# Mutating a nanobody against a DUF134 protein

The target, a DUF134 domain-containing protein from the TACK group: MPRWRWRIQGRGRPPKDRLIRMALRGLVFAPLDNAGVPLQSPPIYLRPDEFEALRLVYLEGKTQEEAANMMRVSRGTLWRALDSGRKKVVQALVERRPLIVGS

The starting nanobody: QVQLQESGGGLVQAGGSLRLSCAASGSISIIYFAGWYRQAPGKQRELVAAIVGFGGTIYANSVKGRFTISRDNAANTVYLQMNSLKPEDTAVYYCNVNRIDEEGEFRGYWGQGTQVTVSS

Predicted starting complex, target first:
Amino acid sequence: MPRWRWRIQGRGRPPKDRLIRMALRGLVFAPLDNAGVPLQSPPIYLRPDEFEALRLVYLEGKTQEEAANMMRVSRGTLWRALDSGRKKVVQALVERRPLIVGS
Amino acid sequence: QVQLQESGGGLVQAGGSLRLSCAASGSISIIYFAGWYRQAPGKQRELVAAIVGFGGTIYANSVKGRFTISRDNAANTVYLQMNSLKPEDTAVYYCNVNRIDEEGEFRGYWGQGTQVTVSS
């Protein structure tokens, strides 16, 4: 499975269908209990635009202005995706909830 | 509602092989995590092998190189091929299937268990 696919999806706009089921198209991070059994907590859905914003700014080290230009969105739109995305990632960790990453 | 049908257990001599099957029926689903667990008498249930949504696999150290987990998505079935069986592998084996339903909710299901007995 090519690991670079979701890293380059940021050239275009993310899919608009926020109800996309993710196991066949994306990435799922699922917390396990001490016996290695997945927890049955409600999932958190990380949209493709939220994921791309996080990747560009926190992994690739782009400024918010550079990331907005690369994603072809306004800086305000980029900031909202970044703000929502990082809160969702932290929430998934703190609340031990599955994180479904959109593609 | 998903129901699991486990099969393939039984009595086998040490060094032998068994293939466990766990067929899921009921609603159409996306399986993001499926695994085999085992429980010997007086012991806690332990993870034996799991397959994750994008095809990654996890094995207990005690079974690496001897057991292989796989799945057939068209048949909604998860398999555990168990080779070079040892008496220490004797346990009830349980299938666990975790899916994302059509509403995006995570649901986990357990089989009833199948006995594997490995004689010396």

The target site is mostly loop, including R25–V28, A30, A35–P43 and P98, with helical A23 and L24 and strand residues Y45 and I100. The starting nanobody has no reliably modelled binding position.

All structures and binding effects here are computed, not measured. Both chains are numbered sequentially, without antibody-specific numbering. Each step mutates the best design so far.

## Step 1: F33→I

Q: If we swap in F33→I, does the binder hold the target any differently?

A: Yes, it is predicted to hold better, and the mutation is kept. A credible complex emerges, with this CDR1 isoleucine against target P38. A compact hydrophobe probably fits beside the proline more easily than an aromatic ring.

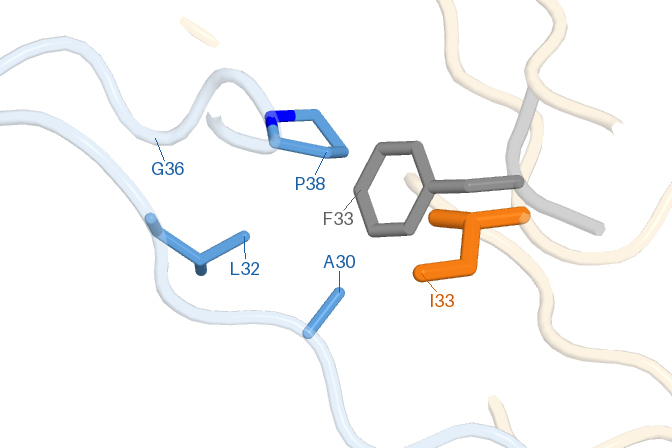
F33→I near target A30, L32, G36 and P38, with the old side chain gray, the new one orange and target residues blue. Here and below, any dashes link polar atoms that lie close in one sampled model; the text follows the consensus of the predictions, so the two can differ.

## Step 2: N98→Y

Q: Could N98→Y boost affinity?

A: No, predicted binding falls sharply. In CDR3, the asparagine rests against target P38 and hydrogen-bonds to target Q40. Tyrosine leaves no dependable binding arrangement, perhaps because its ring is too bulky here.

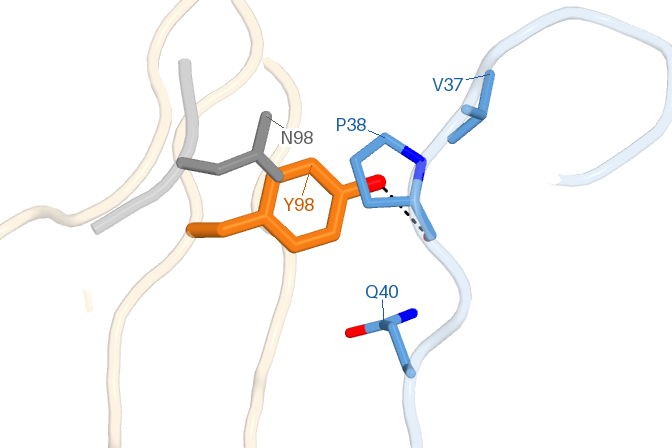
N98→Y with target V37, P38 and Q40.

## Step 3: I33→Y

Q: Is I33→Y neutral for binding?

A: No, it is predicted to be very detrimental. Isoleucine's fit against target P38 gives way to an uncertain placement. Both aromatics tried here fare worse than isoleucine, suggesting limited room.

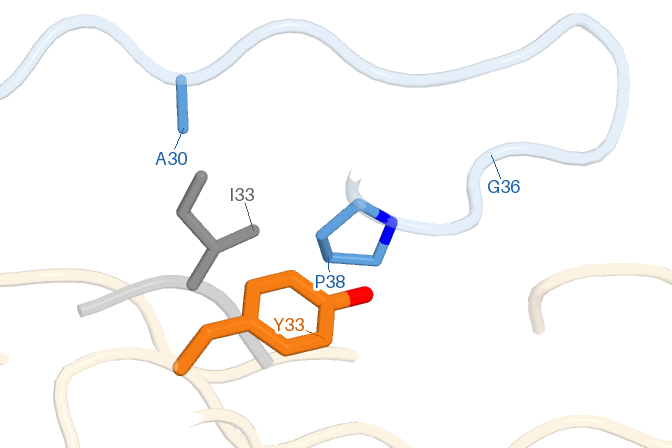
I33→Y with target A30, G36 and P38.

## Step 4: S29→G

Q: Does S29→G change the binder's hold?

A: Yes, the modelled hold weakens. Serine only grazes target L24, yet the glycine variant has no convincing placement. That contact explains little; glycine may make CDR1 too flexible.

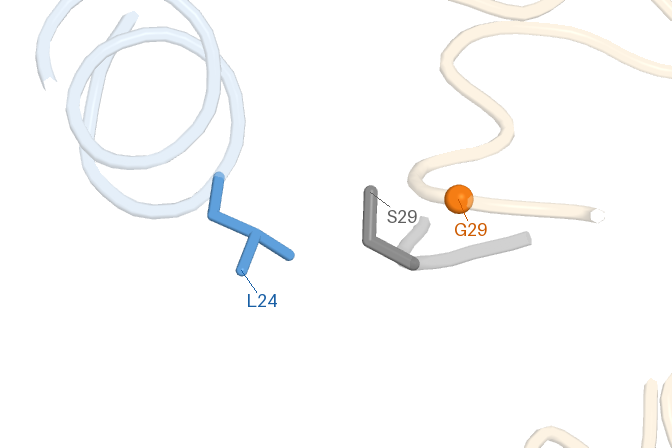
S29→G beside target L24.

## Step 5: Y32→F

Q: Could Y32→F strengthen binding?

A: No, predicted binding stays about level, so tyrosine remains. Removing the hydroxyl costs this CDR1 residue its hydrogen bonds to the backbone of target A23 and L24, but the ring still meets target A23 and V28. The ring seems to matter more.

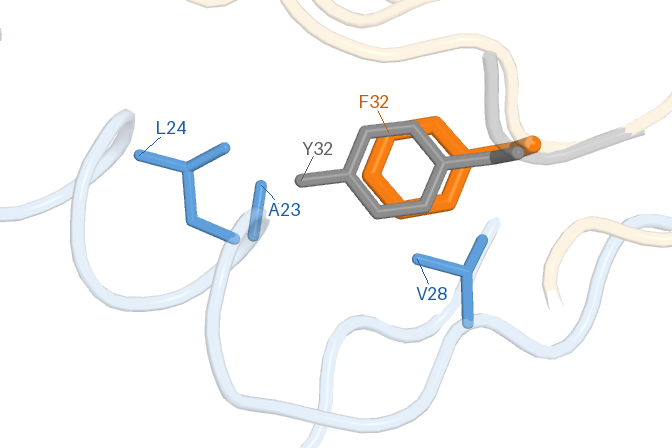
Y32→F with target A23, L24 and V28.

## Step 6: F106→H

Q: Is F106→H a neutral change?

A: Yes, roughly neutral in the prediction, and it is not adopted. This CDR3 phenylalanine lies against target V28, A30, P38 and P98. With the more polar histidine, the binder shifts and the ring meets target P42 and P43 instead. Binder Y32 trades target V28 for P43 and P98, while binder Y37 loses target G36. Gains and losses apparently balance.

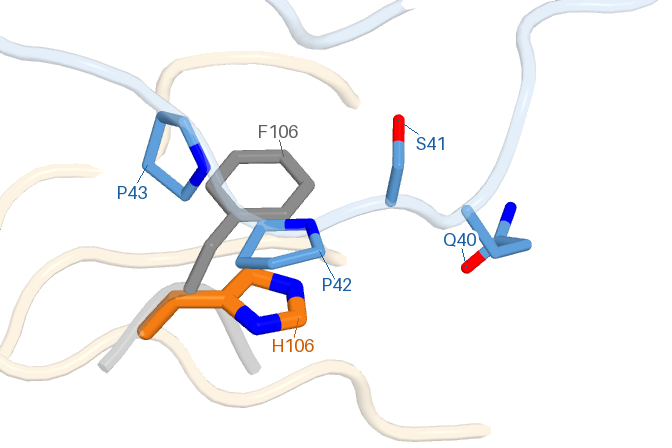
F106→H near target Q40, S41, P42 and P43, with the old binder overlaid on the new pose.

## Step 7: R107→S

Q: With R107→S, does the binder hold on differently?

A: Yes, it is expected to lose hold. This CDR3 arginine hydrogen-bonds to target Q40 through its backbone. Serine could do likewise, yet its complex is poorly defined, so that bond does not explain the loss.

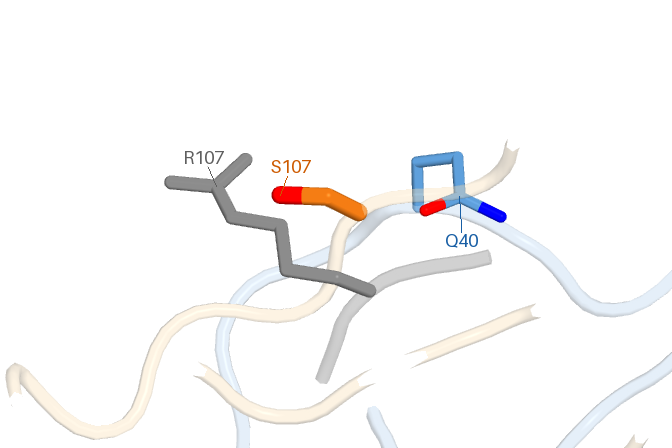
R107→S beside target Q40.

## Step 8: R107→P

Q: Could R107→P improve affinity?

A: No, computed binding drops steeply, with no trustworthy placement. Proline lacks a backbone NH and restricts loop shape, either of which could disrupt the bond to target Q40. Serine's result suggests that the arginine side chain also helps.

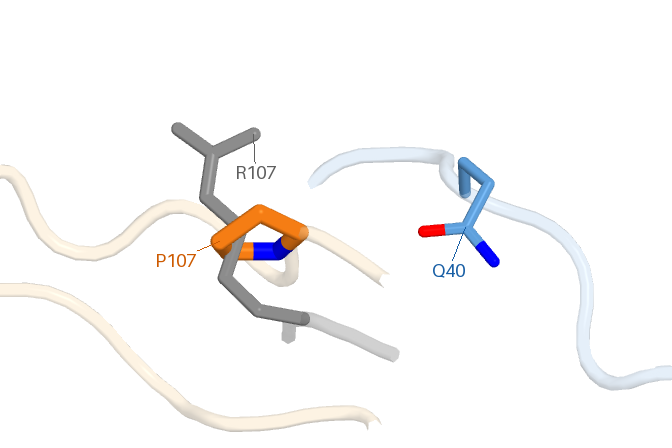
R107→P beside target Q40.

## Step 9: F106→V

Q: Is F106→V neutral as far as binding goes?

A: No, it is predicted to be detrimental, and the binder's position becomes uncertain. Valine is hydrophobic but probably too short to span target V28, A30, P38 and P98 as phenylalanine does.

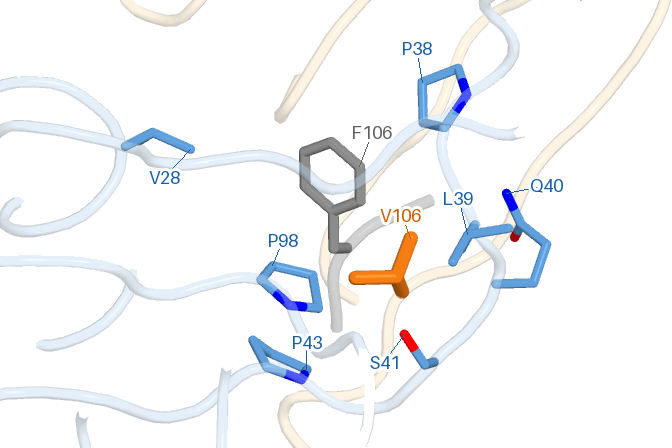
F106→V with target V28, P38, L39, Q40, S41, P43 and P98.

## Step 10: F106→M

Q: Does swapping in F106→M alter the hold?

A: Yes, the predicted hold loosens. Methionine keeps target P98 and reaches Q40, but gives up V28, A30 and P38. Binder G104 also loses its backbone hydrogen bond to target Y45. A flexible chain seems a poor substitute for a flat ring.

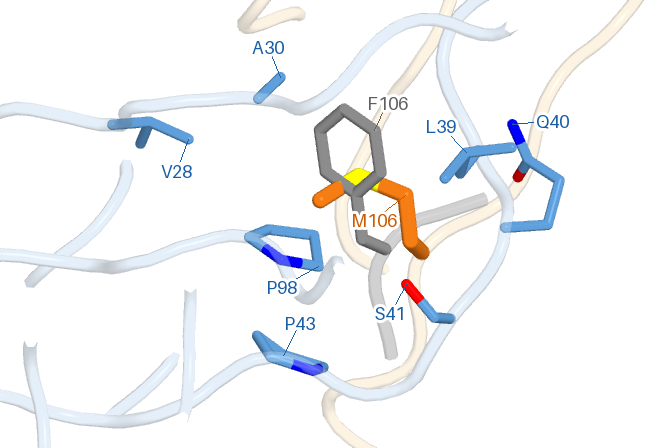
F106→M with target V28, A30, L39, Q40, S41, P43 and P98.

## Step 11: E105→F

Q: Could E105→F boost binding?

A: Yes, predicted binding improves, and the mutation is carried forward. In CDR3, glutamate only brushes target P42 and P43, whereas phenylalanine settles against target S41 and P42. Aromatic faces often pair well with proline.

Binder Y32, I33 and F54 also gain contacts with target I100, V28 and R25, respectively. The added packing apparently outweighs losing binder F106's contact with target P38 and the hydrogen bonds from binder N98 and G104 to target Q40 and Y45.

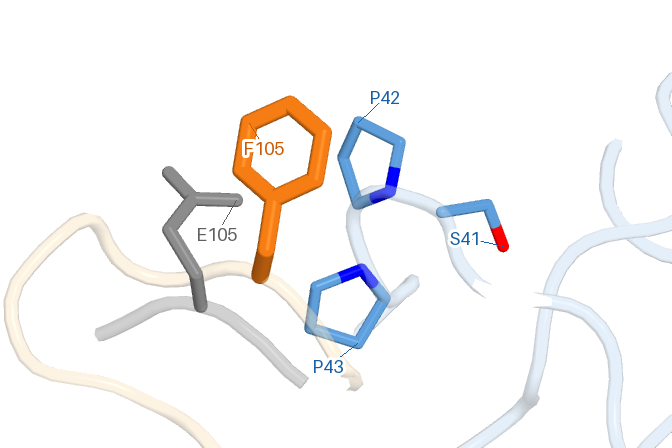
E105→F near target S41, P42 and P43, with the old binder overlaid on the new pose.

## Step 12: F106→Y

Q: Is F106→Y neutral?

A: No, the predicted loss is large. Phenylalanine now touches target V28, A30 and P98 and shares a backbone hydrogen bond with target S41. Tyrosine yields no reliable complex; its extra hydroxyl may not fit this largely nonpolar patch.

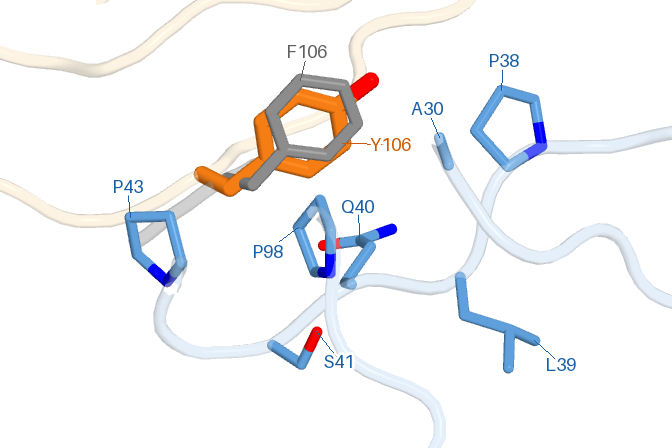
F106→Y near target A30, P38, L39, Q40, S41, P43 and P98, with the variant overlaid on the earlier pose.

## Step 13: G53→S

Q: If we introduce G53→S, does the hold change?

A: Not really; the prediction is much as before, so glycine stays. In CDR2, it skims target G26, while serine hydrogen-bonds to that residue's backbone. Binder F105 also reaches target Q40. The new bond may merely replace one to water.

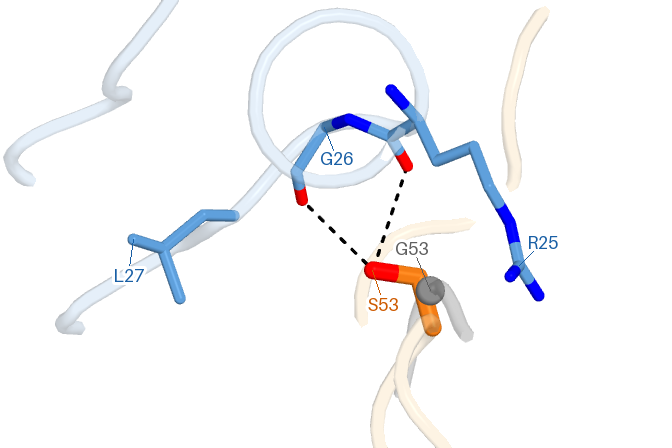
G53→S with target R25, G26 and L27.

## Step 14: G104→D

Q: Could G104→D raise affinity?

A: Yes, predicted affinity rises, and this becomes the best design so far. The CDR3 glycine has only glancing contact with target P42 and P43. Aspartate lies against target Y45 and hydrogen-bonds to it, plausibly because a carboxylate suits a tyrosine hydroxyl.

Binder F54 also gains target L27. At target Q40, binder F105 makes contact and binder G108 forms a backbone hydrogen bond, while binder R107's bond disappears.

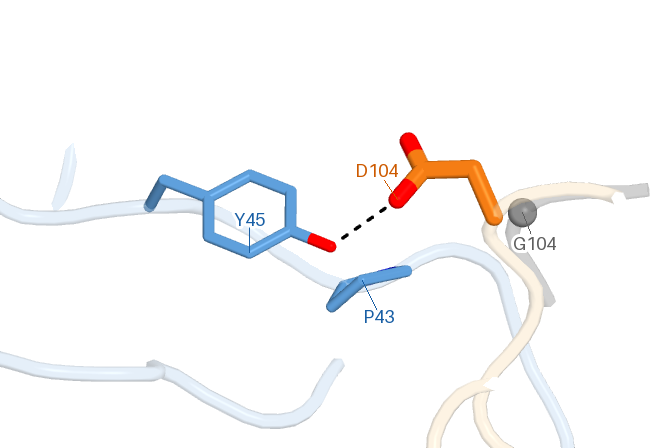
G104→D with target P43 and Y45.

## Step 15: I100→V

Q: Is I100→V neutral for binding?

A: Yes, approximately neutral as modelled, and isoleucine is retained. One carbon shorter, the CDR3 valine still touches target P43 but no longer reaches the target's own I100. That contact appears dispensable.

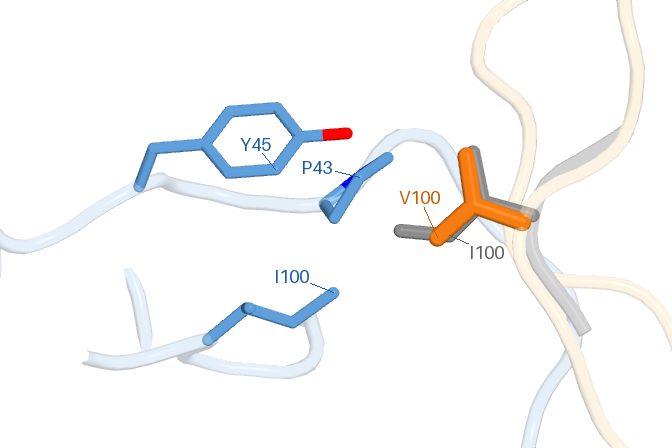
Binder I100→V with target P43, Y45 and I100.

## Step 16: I30→D

Q: Does the I30→D variant hold the target differently?

A: Yes, it is predicted to hold far less well. The CDR1 isoleucine lightly touches target R25 and G26; aspartate instead grazes target I20 and L24. Binder Y32 loses target G26 and I100, and binder I33 loses target V28. The charge may unsettle CDR1, and new CDR3 contacts with target R13, L19 and I20 evidently do not compensate.

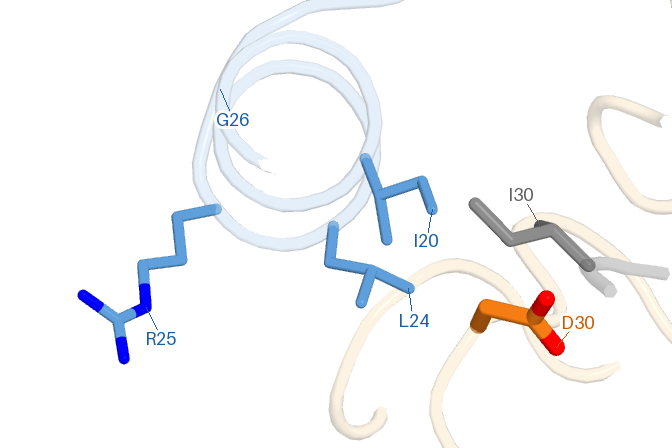
I30→D with target I20, L24, R25 and G26.

## Step 17: E103→S

Q: Could E103→S enhance binding?

A: No, computed binding stays about level, so glutamate remains. Neither side chain at this CDR3 position contacts the target consistently, which may explain the tolerance, although binder F54 loses target L24 and L27.

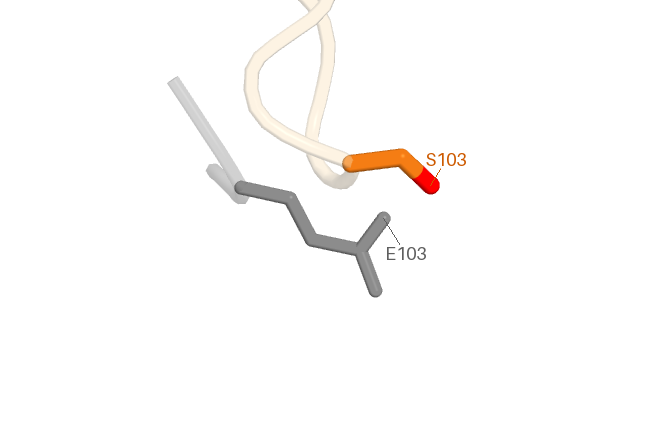
E103→S, with no target residue close enough to show.

## The resulting design

The best design overall carries F33→I + G104→D + E105→F: QVQLQESGGGLVQAGGSLRLSCAASGSISIIYIAGWYRQAPGKQRELVAAIVGFGGTIYANSVKGRFTISRDNAANTVYLQMNSLKPEDTAVYYCNVNRIDEEDFFRGYWGQGTQVTVSS

It is predicted to bind far better than the start, with moderate confidence in the modelled interface.

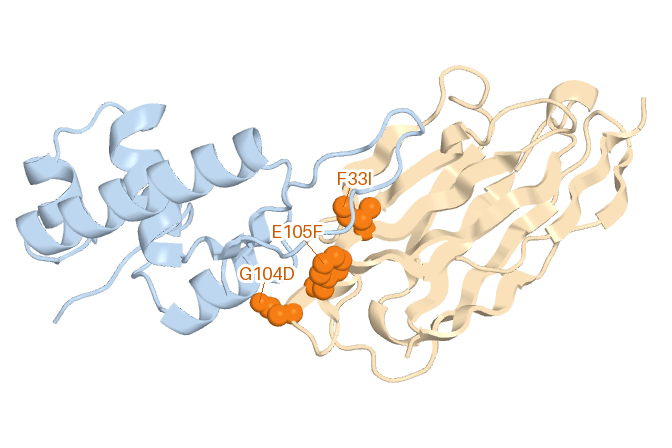
The final complex, with the target pale blue, the binder pale orange and side chains that differ from the start as orange spheres.

## What this target wants

The predictions favor hydrophobic packing supported by hydrogen bonds. Binder position 33 needs a compact hydrophobe against target V28 and P38, and position 32 an aromatic ring beside target G26, V28 and I100. In CDR3, they favor aspartate at 104 for target Y45, phenylalanine at 105 along target Q40–P42, and phenylalanine at 106 against target P98 and I100. Isoleucine or valine at binder 100 covers target P43.

Backbone hydrogen bonds join binder F106 and G108 to target S41 and Q40. Binder N98 meets target P38, binder F54 covers target A23–R25 and L27, and framework Y37 and W110 rest against target V37.

In the binder, the predictions argue against aromatics at 33, tyrosine at 98, glycine at 29, aspartate at 30, serine or proline at 107, and valine, methionine or tyrosine at 106.